# Minibinder variants against a Listeria DUF5082 protein

The target is a DUF5082 domain-containing protein from Listeria.

Target sequence: MTNKLKQINNTLQDLELELSRTKRKREDLEEVDTFGYTTRNKCDNLFAEIAHFWKGDTATRFLNNSYEDTAFKINKLQRDAYQQIEHLAEEERKIKTTINTTEDLYYQEKKRLLEEDN

Starting binder sequence: MLDKIISKAISIWSSVTDFLDKIDDDDDDDDDDDEDSISGKVRGELREIADNIGEAIKFLKKFRKQHKKEE

This is the structural model for those sequences.
């Protein structure tokens, strides 16, 4: 009986740790998305400056290949981060729901033990 | 002019590598080599962005060296 209350409490502690880790991962990914936006703007400005001063076929080939590939990779970074942010947000909701039901089990078991004791 | 542009490119490269180091320092687990996870995937994508900017810097430095005598 006391062992079951201890077991439920251990489960709650594990769930709270899982929630904290999941929330931190989501927050890190939100920071990645912001960083992607800022970095994209810096790259846009850089390549515009290069295009202003450097002319010719070599410059055109460099700009088309290097800029387009860099922009594509940044866009992919942001898309992948957004997808995982939504996934982690759903996992957080599931963990919170499980915490709530597990807390109810703890309360129910405690109540049952008190009633048995008379 | 070109020196200034190369300096800006290096600044961007440094910003990406510093951010990547920050993510690695915040990691509590030994899953840095797990590129199948979303965290490993994101780190890999940041490394690719840094690599692309690094190649651009290398190319710009080569261009500067080839045309420095004309100034």
């Amino acid at each position: 009986m006391t062992n079951k209350l201890k077991q439920i409490n251990n489960t709650l502690q594990d769930l709270e740790l899982e929630l904290s880790r999941t929330k931190r991962k989501r927050e890190d990914l939100e920071e990645v998305d912001t960083f992607g936006y800022t970095t994209r703007n810096k790259c846009d400005n850089l390549f515009a400056e290069i295009a202003h001063f450097w002319k010719g076929d070599t410059a055109t080939r460099f700009l088309n290949n290097s800029y387009e590939d860099t922009a594509f990779k940044i866009n992919k970074l942001q898309r992948d981060a957004y997808q995982q942010i939504e996934h982690l947000a759903e996992e957080e909701r599931k963990i919170k729901t499980t915490i709530n039901t597990t807390e109810d089990l703890y309360y129910q078991e405690k109540k049952r033990l008190l009633e048995e004791d008379n | 002019m070109l020196d200034k542009i190369i300096s800006k490119a290096i600044s961007i490269w440094s910003s990406v590598t510093d951010f990547l180091d920050k993510i690695d320092d915040d990691d509590d687990d030994d899953d840095d080599d797990d590129e199948d996870s979303i965290s490993g995937k994101v780190r890999g994508e940041l490394r690719e962005i840094a690599d692309n900017i690094g190649e651009a810097i290398k190319f710009l430095k080569k261009f500067r060296k080839q045309h420095k005598k004309e100034e």

All structures and binding effects described here come from prediction rather than measurement.

## Glutamate 45 to alanine, isoleucine 49 to threonine

In the binder's second helix, Glu45 forms a salt bridge with target Lys76 and lies against Leu77 and the like-charged Asp80. Binder Ile49 packs against target Lys73, Ile74 and Leu77. The pair is computed to be strongly unfavorable, and the starting design remains the running best. No reliable pose emerges. Lost hydrophobic packing at 49 is a plausible cause, though neither mutation is tested alone.

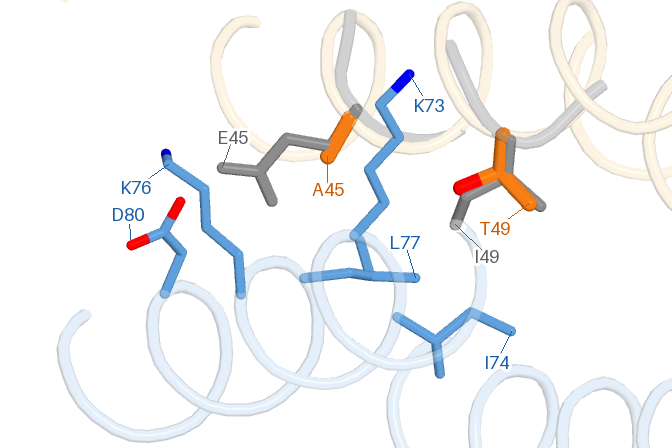
Glutamate 45 to alanine and isoleucine 49 to threonine near target Lys73, Ile74, Lys76, Leu77 and Asp80, with old side chains gray, new ones orange and target residues blue. Only one of the repeated predictions is pictured each time, with dashes for its possible hydrogen bonds; the description keeps to bonds found in a majority of the models.

## Phenylalanine 19 to asparagine, phenylalanine 59 to tyrosine

Phe19, in the binder's first helix, rests on target Glu31, Val32 and Phe35, while Phe59, in the second, meets target Trp54 and Phe62. The modelled interaction gets much weaker, and the variant is dropped. Its placement is uncertain, but both mutations bring polar groups to largely hydrophobic patches, which may make burial costly.

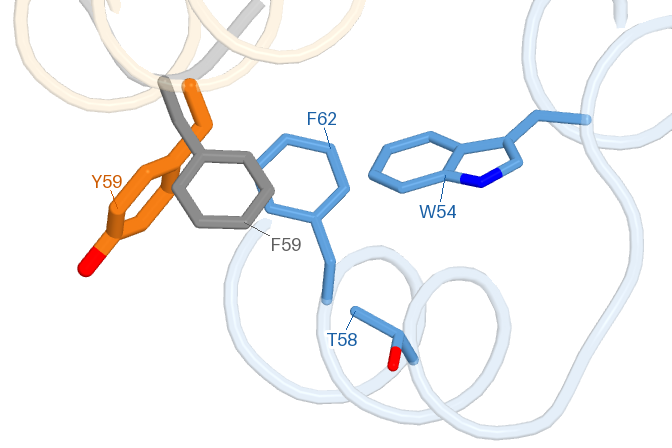
Phenylalanine 59 to tyrosine, with target Trp54, Thr58 and Phe62.

## Valine 42 to methionine

Early in the binder's second helix, Val42 touches target Val32. This mutation is computed to be favorable and gives a new running best. Met42 reaches target Leu29, Asp80 and Ala81, and binder Glu45 gains a hydrogen bond to the backbone of target Leu77, although binder Ala9 and Leu60 lose some packing. The longer, flexible side chain probably fills space that valine cannot reach.

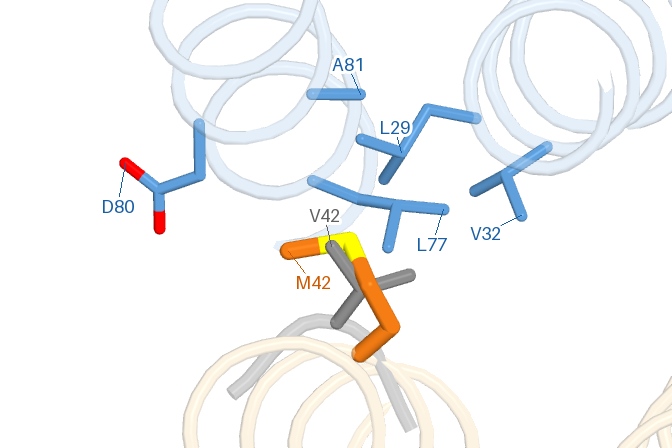
Valine 42 to methionine, with target Leu29, Val32, Leu77, Asp80 and Ala81.

## Phenylalanine 19 to methionine

The ring of binder Phe19 covers target Glu31, Val32 and Phe35. With methionine the modelled interaction gets weaker, so phenylalanine stays. Met19 keeps Glu31 and Phe35 but misses Val32, suggesting that it covers this patch less completely.

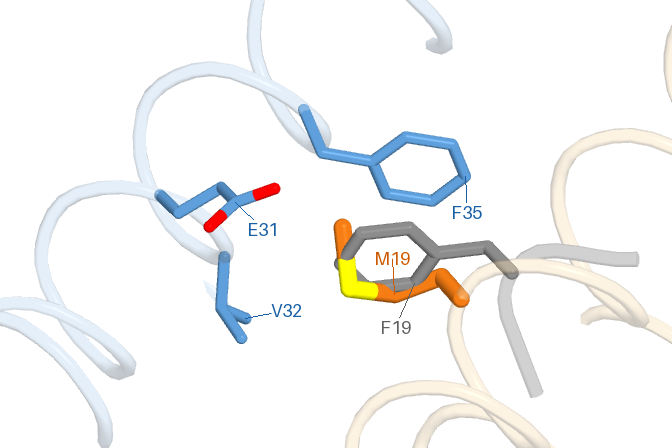
Phenylalanine 19 to methionine, with target Glu31, Val32 and Phe35.

## Glutamate 45 to arginine, isoleucine 49 to tryptophan

Binder Glu45 pairs with target Lys76 beside Leu77 and Asp80, and binder Ile49 sits against target Lys73, Ile74 and Leu77. Together the mutations are computed to be highly unfavorable and are discarded. No dependable complex is predicted. Tryptophan may be too bulky here, and arginine may be repelled by Lys76.

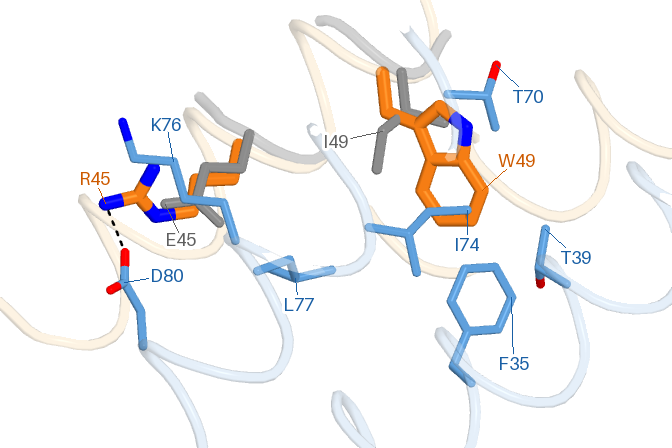
Glutamate 45 to arginine and isoleucine 49 to tryptophan, with target residues including Phe35, Ile74, Lys76, Leu77 and Asp80.

## Isoleucine 5 to threonine, lysine 8 to isoleucine, glutamate 45 to phenylalanine

In the binder's first helix, Ile5 contacts target Ile50 and Phe53, and Lys8 forms a salt bridge with target Glu49. Binder Glu45 pairs with target Lys76. The modelled interaction weakens sharply, leaving the running best unchanged. Without a credible pose the cause is unclear, though losing the Lys8 charge pair or crowding a ring among charged residues at 45 could contribute.

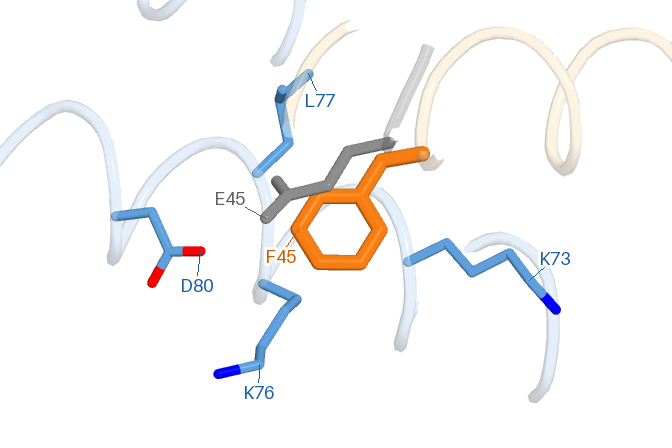
Glutamate 45 to phenylalanine, with target Lys73, Lys76, Leu77 and Asp80.

## Glutamate 45 to serine, glutamate 55 to serine

Binder Glu45 lies between an attractive target Lys76 and a repulsive Asp80, also touching Leu77. Glu55, further along that helix, has no lasting target contact. The modelled interaction gets stronger, and both serines enter the running best. Ser45 retains only Leu77. Binder Phe59 gains target Ala59 and Leu63, and binder Leu60 gains Trp54, while some neighboring packing is lost. Relief of repulsion from Asp80 may outweigh the lost salt bridge, but Ser55 could also contribute.

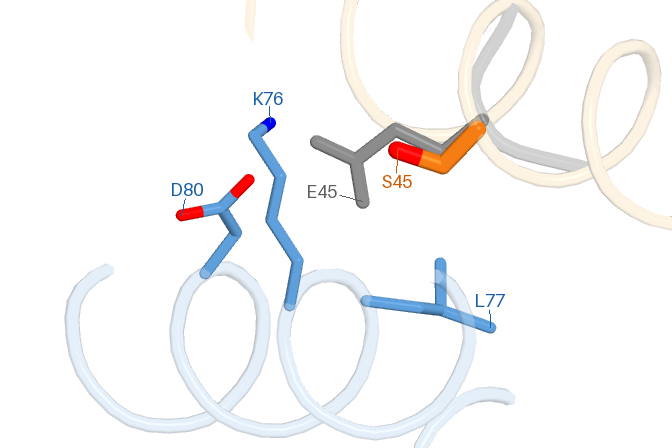
Glutamate 45 to serine, with target Lys76, Leu77 and Asp80.

## Valine 16 to threonine, lysine 41 to serine

Val16, in the binder's first helix, packs against target Phe35, and Lys41, in the second, only grazes target Asp80. The pair is computed to be roughly neutral and is not kept. Thr16, similar in shape to valine, preserves the Phe35 contact. Ser41 hydrogen bonds to target Lys76, with no evident net benefit.

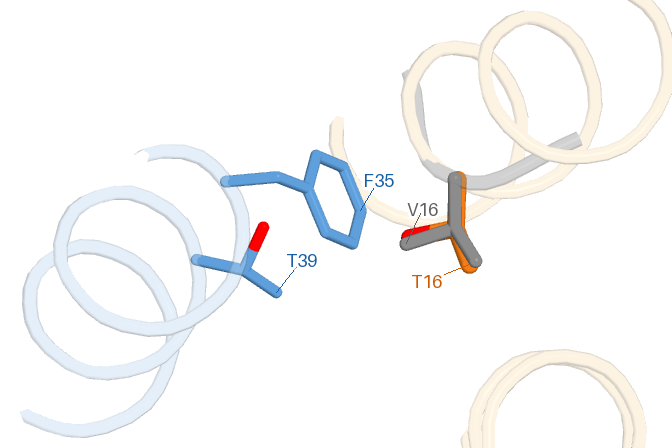
Valine 16 to threonine, with target Phe35 and Thr39.

## Aspartate 30 to phenylalanine

Asp30 lies in the binder's acidic loop and makes no persistent target contact. The modelled interaction hardly changes, so the running best stands. Phe30 also stays clear of the target, which probably explains the indifference.

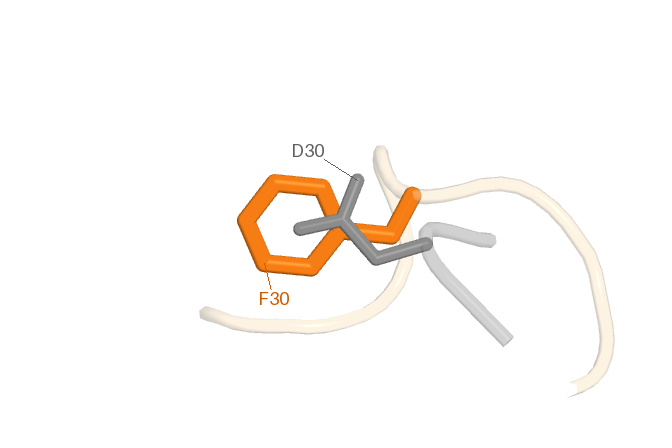
Aspartate 30 to phenylalanine, with no target residue near enough to draw.

## Lysine 41 to serine, glutamate 48 to aspartate, isoleucine 53 to methionine

Along the binder's second helix, Lys41 brushes target Asp80, Glu48 leans on target Lys73, and Ile53 lightly touches target Thr70. The combination is computed to be favorable and becomes the running best. Ser41 hydrogen bonds to target Lys76 and Asp80, Asp48 forms a salt bridge with Lys73, and Met53 skims Cys43 and Leu46. Binder Ser37 also gains target Leu29, and binder Asn52 trades Lys73 packing for a hydrogen bond to Thr70. Shorter polar side chains may fit this charged stretch better, though no mutation can be credited individually.

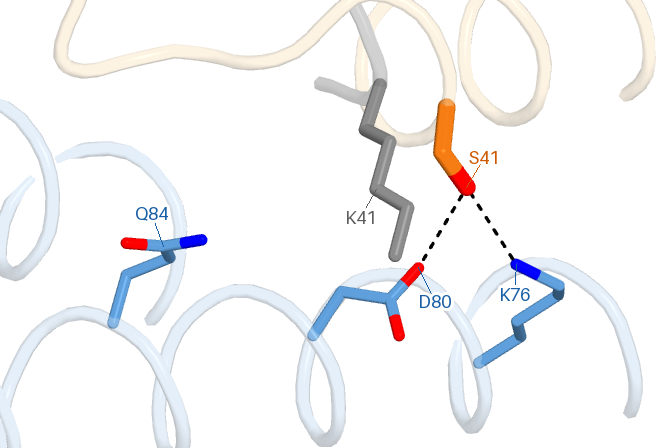
Lysine 41 to serine, with target Lys76, Asp80 and Gln84.

## Alanine 9 to serine, lysine 22 to threonine, leucine 46 to lysine

Binder Ala9 makes faint contact with target Leu46, and binder Lys22 pairs with target Glu31. The binder's own Leu46 packs against target Phe35 and Leu77. The modelled interaction becomes far weaker, and none of these mutations is retained. No trustworthy pose results, but placing a charge between Phe35 and Leu77 is a likely penalty.

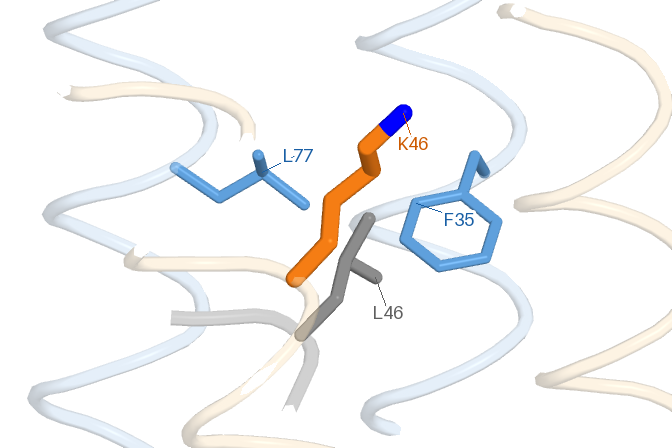
Binder leucine 46 to lysine, with target Phe35 and Leu77.

## Isoleucine 5 to glutamine, valine 16 to threonine

Binder Ile5 rests on target Ile50 and Phe53, and binder Val16 on target Phe35. The computed effect is about neutral, and the variant is set aside. Gln5 leaves Phe53, packs against target Leu46 and Ile50, and hydrogen bonds to Glu49, perhaps an even exchange. Thr16 again holds Phe35.

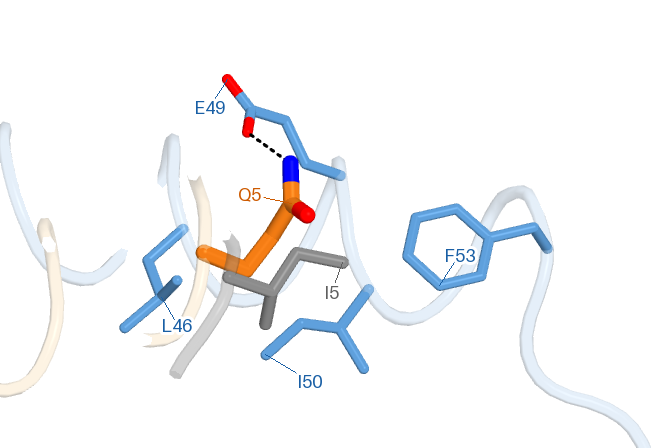
Isoleucine 5 to glutamine, with target Leu46, Glu49, Ile50 and Phe53.

## Phenylalanine 19 to methionine, aspartate 30 to phenylalanine

Binder Phe19 spans target Glu31, Val32 and Phe35, while the loop residue Asp30 has no stable partner on the target. The modelled interaction stays about level, and the running best holds. Met19 now keeps Val32 and Phe35 but misses Glu31, and Phe30 remains unengaged. The contacts do not clearly explain why methionine is tolerated here when it was computed to be unfavorable earlier.

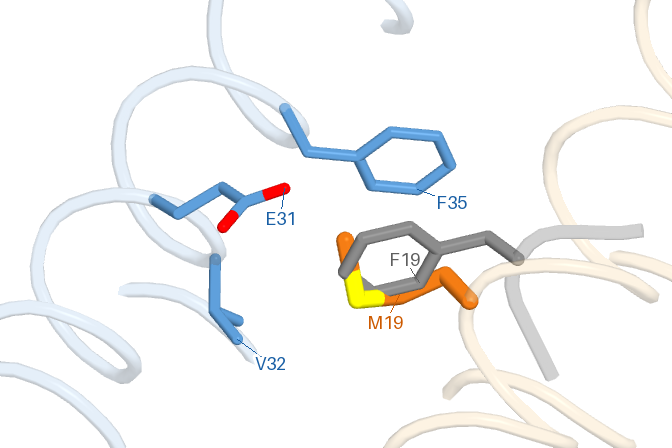
Phenylalanine 19 to methionine, with target Glu31, Val32 and Phe35.

## Lysine 22 to isoleucine, phenylalanine 63 to glutamine

Binder Lys22 forms a salt bridge with target Glu31, and Phe63, late in the binder's second helix, meets target Trp54. Predicted binding is essentially unchanged, so neither mutation is adopted. Ile22 loses touch with the target, while Gln63 still lies against Trp54. Neither the salt bridge nor the binder's ring at 63 appears essential.

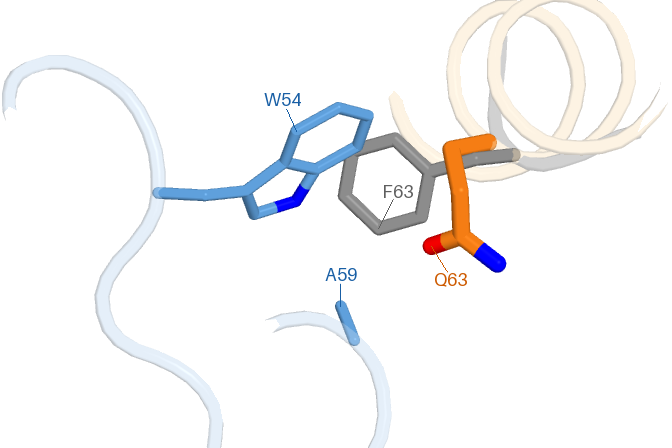
Phenylalanine 63 to glutamine, with target Trp54 and Ala59.

## Isoleucine 38 to valine, serine 45 to threonine, alanine 56 to isoleucine

Ile38, in the binder's loop, contacts target Val32. Binder Ser45 touches target Leu77, and binder Ala56 grazes target Leu63 and Ser66. The set is computed to be near neutral and is not carried forward. Val38 only skims target Leu29 and Val32, Thr45 shifts to Lys73, and Ile56 packs against Phe47 and Ser66. Binder Ser41 loses its hydrogen bond to Asp80, so gains and losses may cancel.

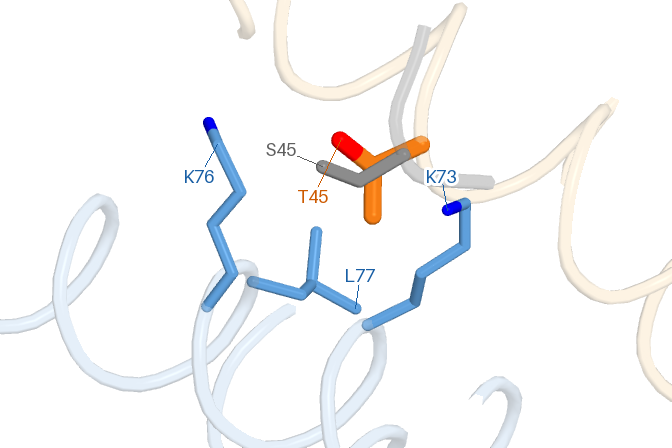
Serine 45 to threonine, with target Lys73, Lys76 and Leu77.

## Alanine 9 to valine, lysine 22 to valine

In the binder's first helix, Ala9 sits just within reach of target Leu46, and Lys22 pairs with target Glu31. These mutations are computed to be severely unfavorable and are rejected. The binder has no well-defined pose. Since isoleucine was tolerated at 22, suspicion falls on Val9, whose branched side chain may crowd the site or destabilize the helix.

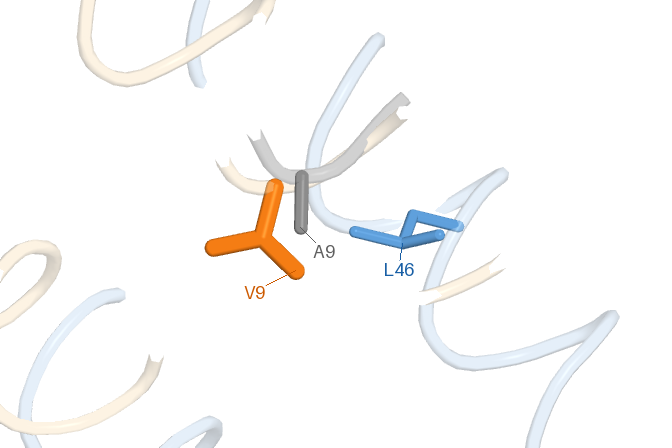
Alanine 9 to valine, with target Leu46.

## Lysine 22 to glutamate, serine 41 to aspartate, isoleucine 49 to glutamate

Binder Lys22 pairs with target Glu31, Ser41 hydrogen bonds to target Lys76 and Asp80, and Ile49 packs against target Lys73 and Ile74. The modelled interaction gets much weaker, and the running best is kept. No convincing complex forms. The new acids would plausibly face like charges at Glu31 and Asp80 and a hydrophobic surface at Ile74, any of which could be costly.

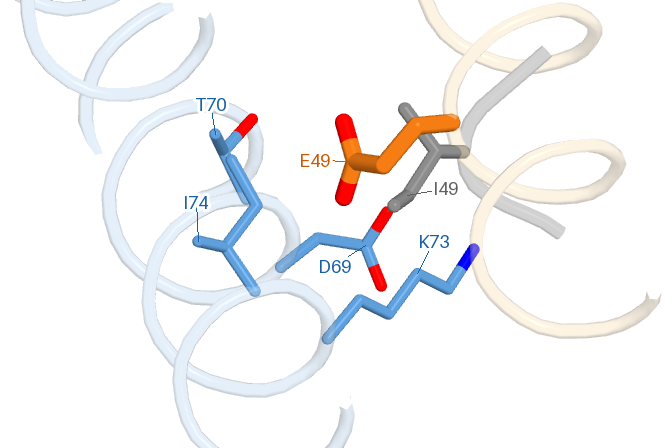
Isoleucine 49 to glutamate, with target Asp69, Thr70, Lys73 and Ile74.

## Aspartate 30 to phenylalanine

Binder Asp30 still has no regular target contact in the running best. The mutation is computed to be neutral and is left out. Phe30 again finds no partner, suggesting that this loop position lies outside the interface.

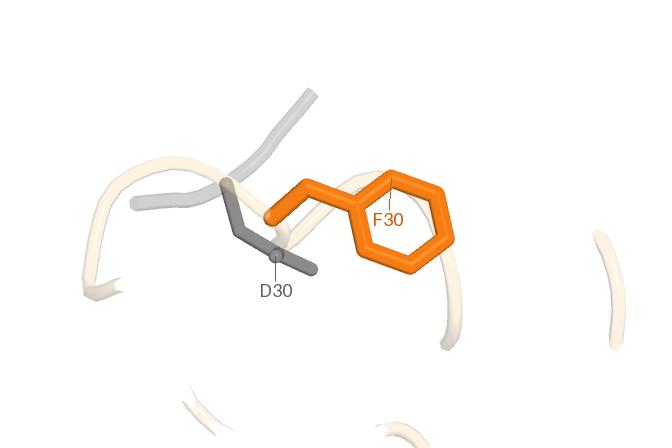
Aspartate 30 to phenylalanine, with no target residue close enough to show.

## The overall best and what the predictions favor

The overall best carries Ser41, Met42, Ser45, Asp48, Met53 and Ser55. Its modelled interaction is much stronger than that of the starting design, and its interface is predicted with confidence.

Final binder sequence: MLDKIISKAISIWSSVTDFLDKIDDDDDDDDDDDEDSISGSMRGSLRDIADNMGSAIKFLKKFRKQHKKEE

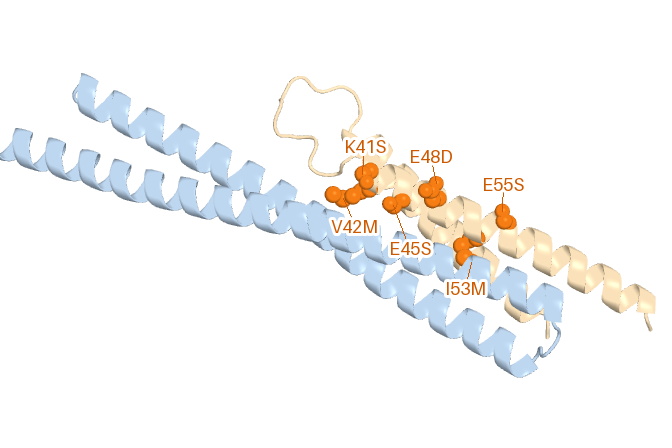
The final complex, with the target pale blue, the binder pale orange and side chains that differ from the start as orange spheres.

The predictions favor hydrophobic packing from both binder helices. In the first, Ile12 meets target Lys42, Cys43 and Leu46, while Val16 and Phe19 cover target Phe35, with phenylalanine the safer choice at 19. In the second, binder Leu46 and Ile49 cover target Phe35, Leu77 and Ile74, and binder Phe59 meets target Phe62 and Leu63. The clearest single gain is a long, flexible methionine at 42, reaching target Leu29, Leu77 and Ala81.

Beside the target's charged Lys73, Lys76 and Asp80, the favored binder residues are short and polar: serine at 41 and 45 and aspartate at 48, though each arrived with other mutations. Binder Lys8 complements target Glu49, and Asn52 hydrogen bonds to target Asp69 and Thr70. Positions 5, 16, 22 and 63 tolerate some substitution, and phenylalanine at 30 adds nothing.

The predictions argue against charge at binder positions 46 and 49, a polar or very bulky residue at 49, large residues at 45, added polarity at 19 and 59, acids at 22 and 41, and anything larger than alanine at 9. These cautions all come from combined mutations, so each remains an inference.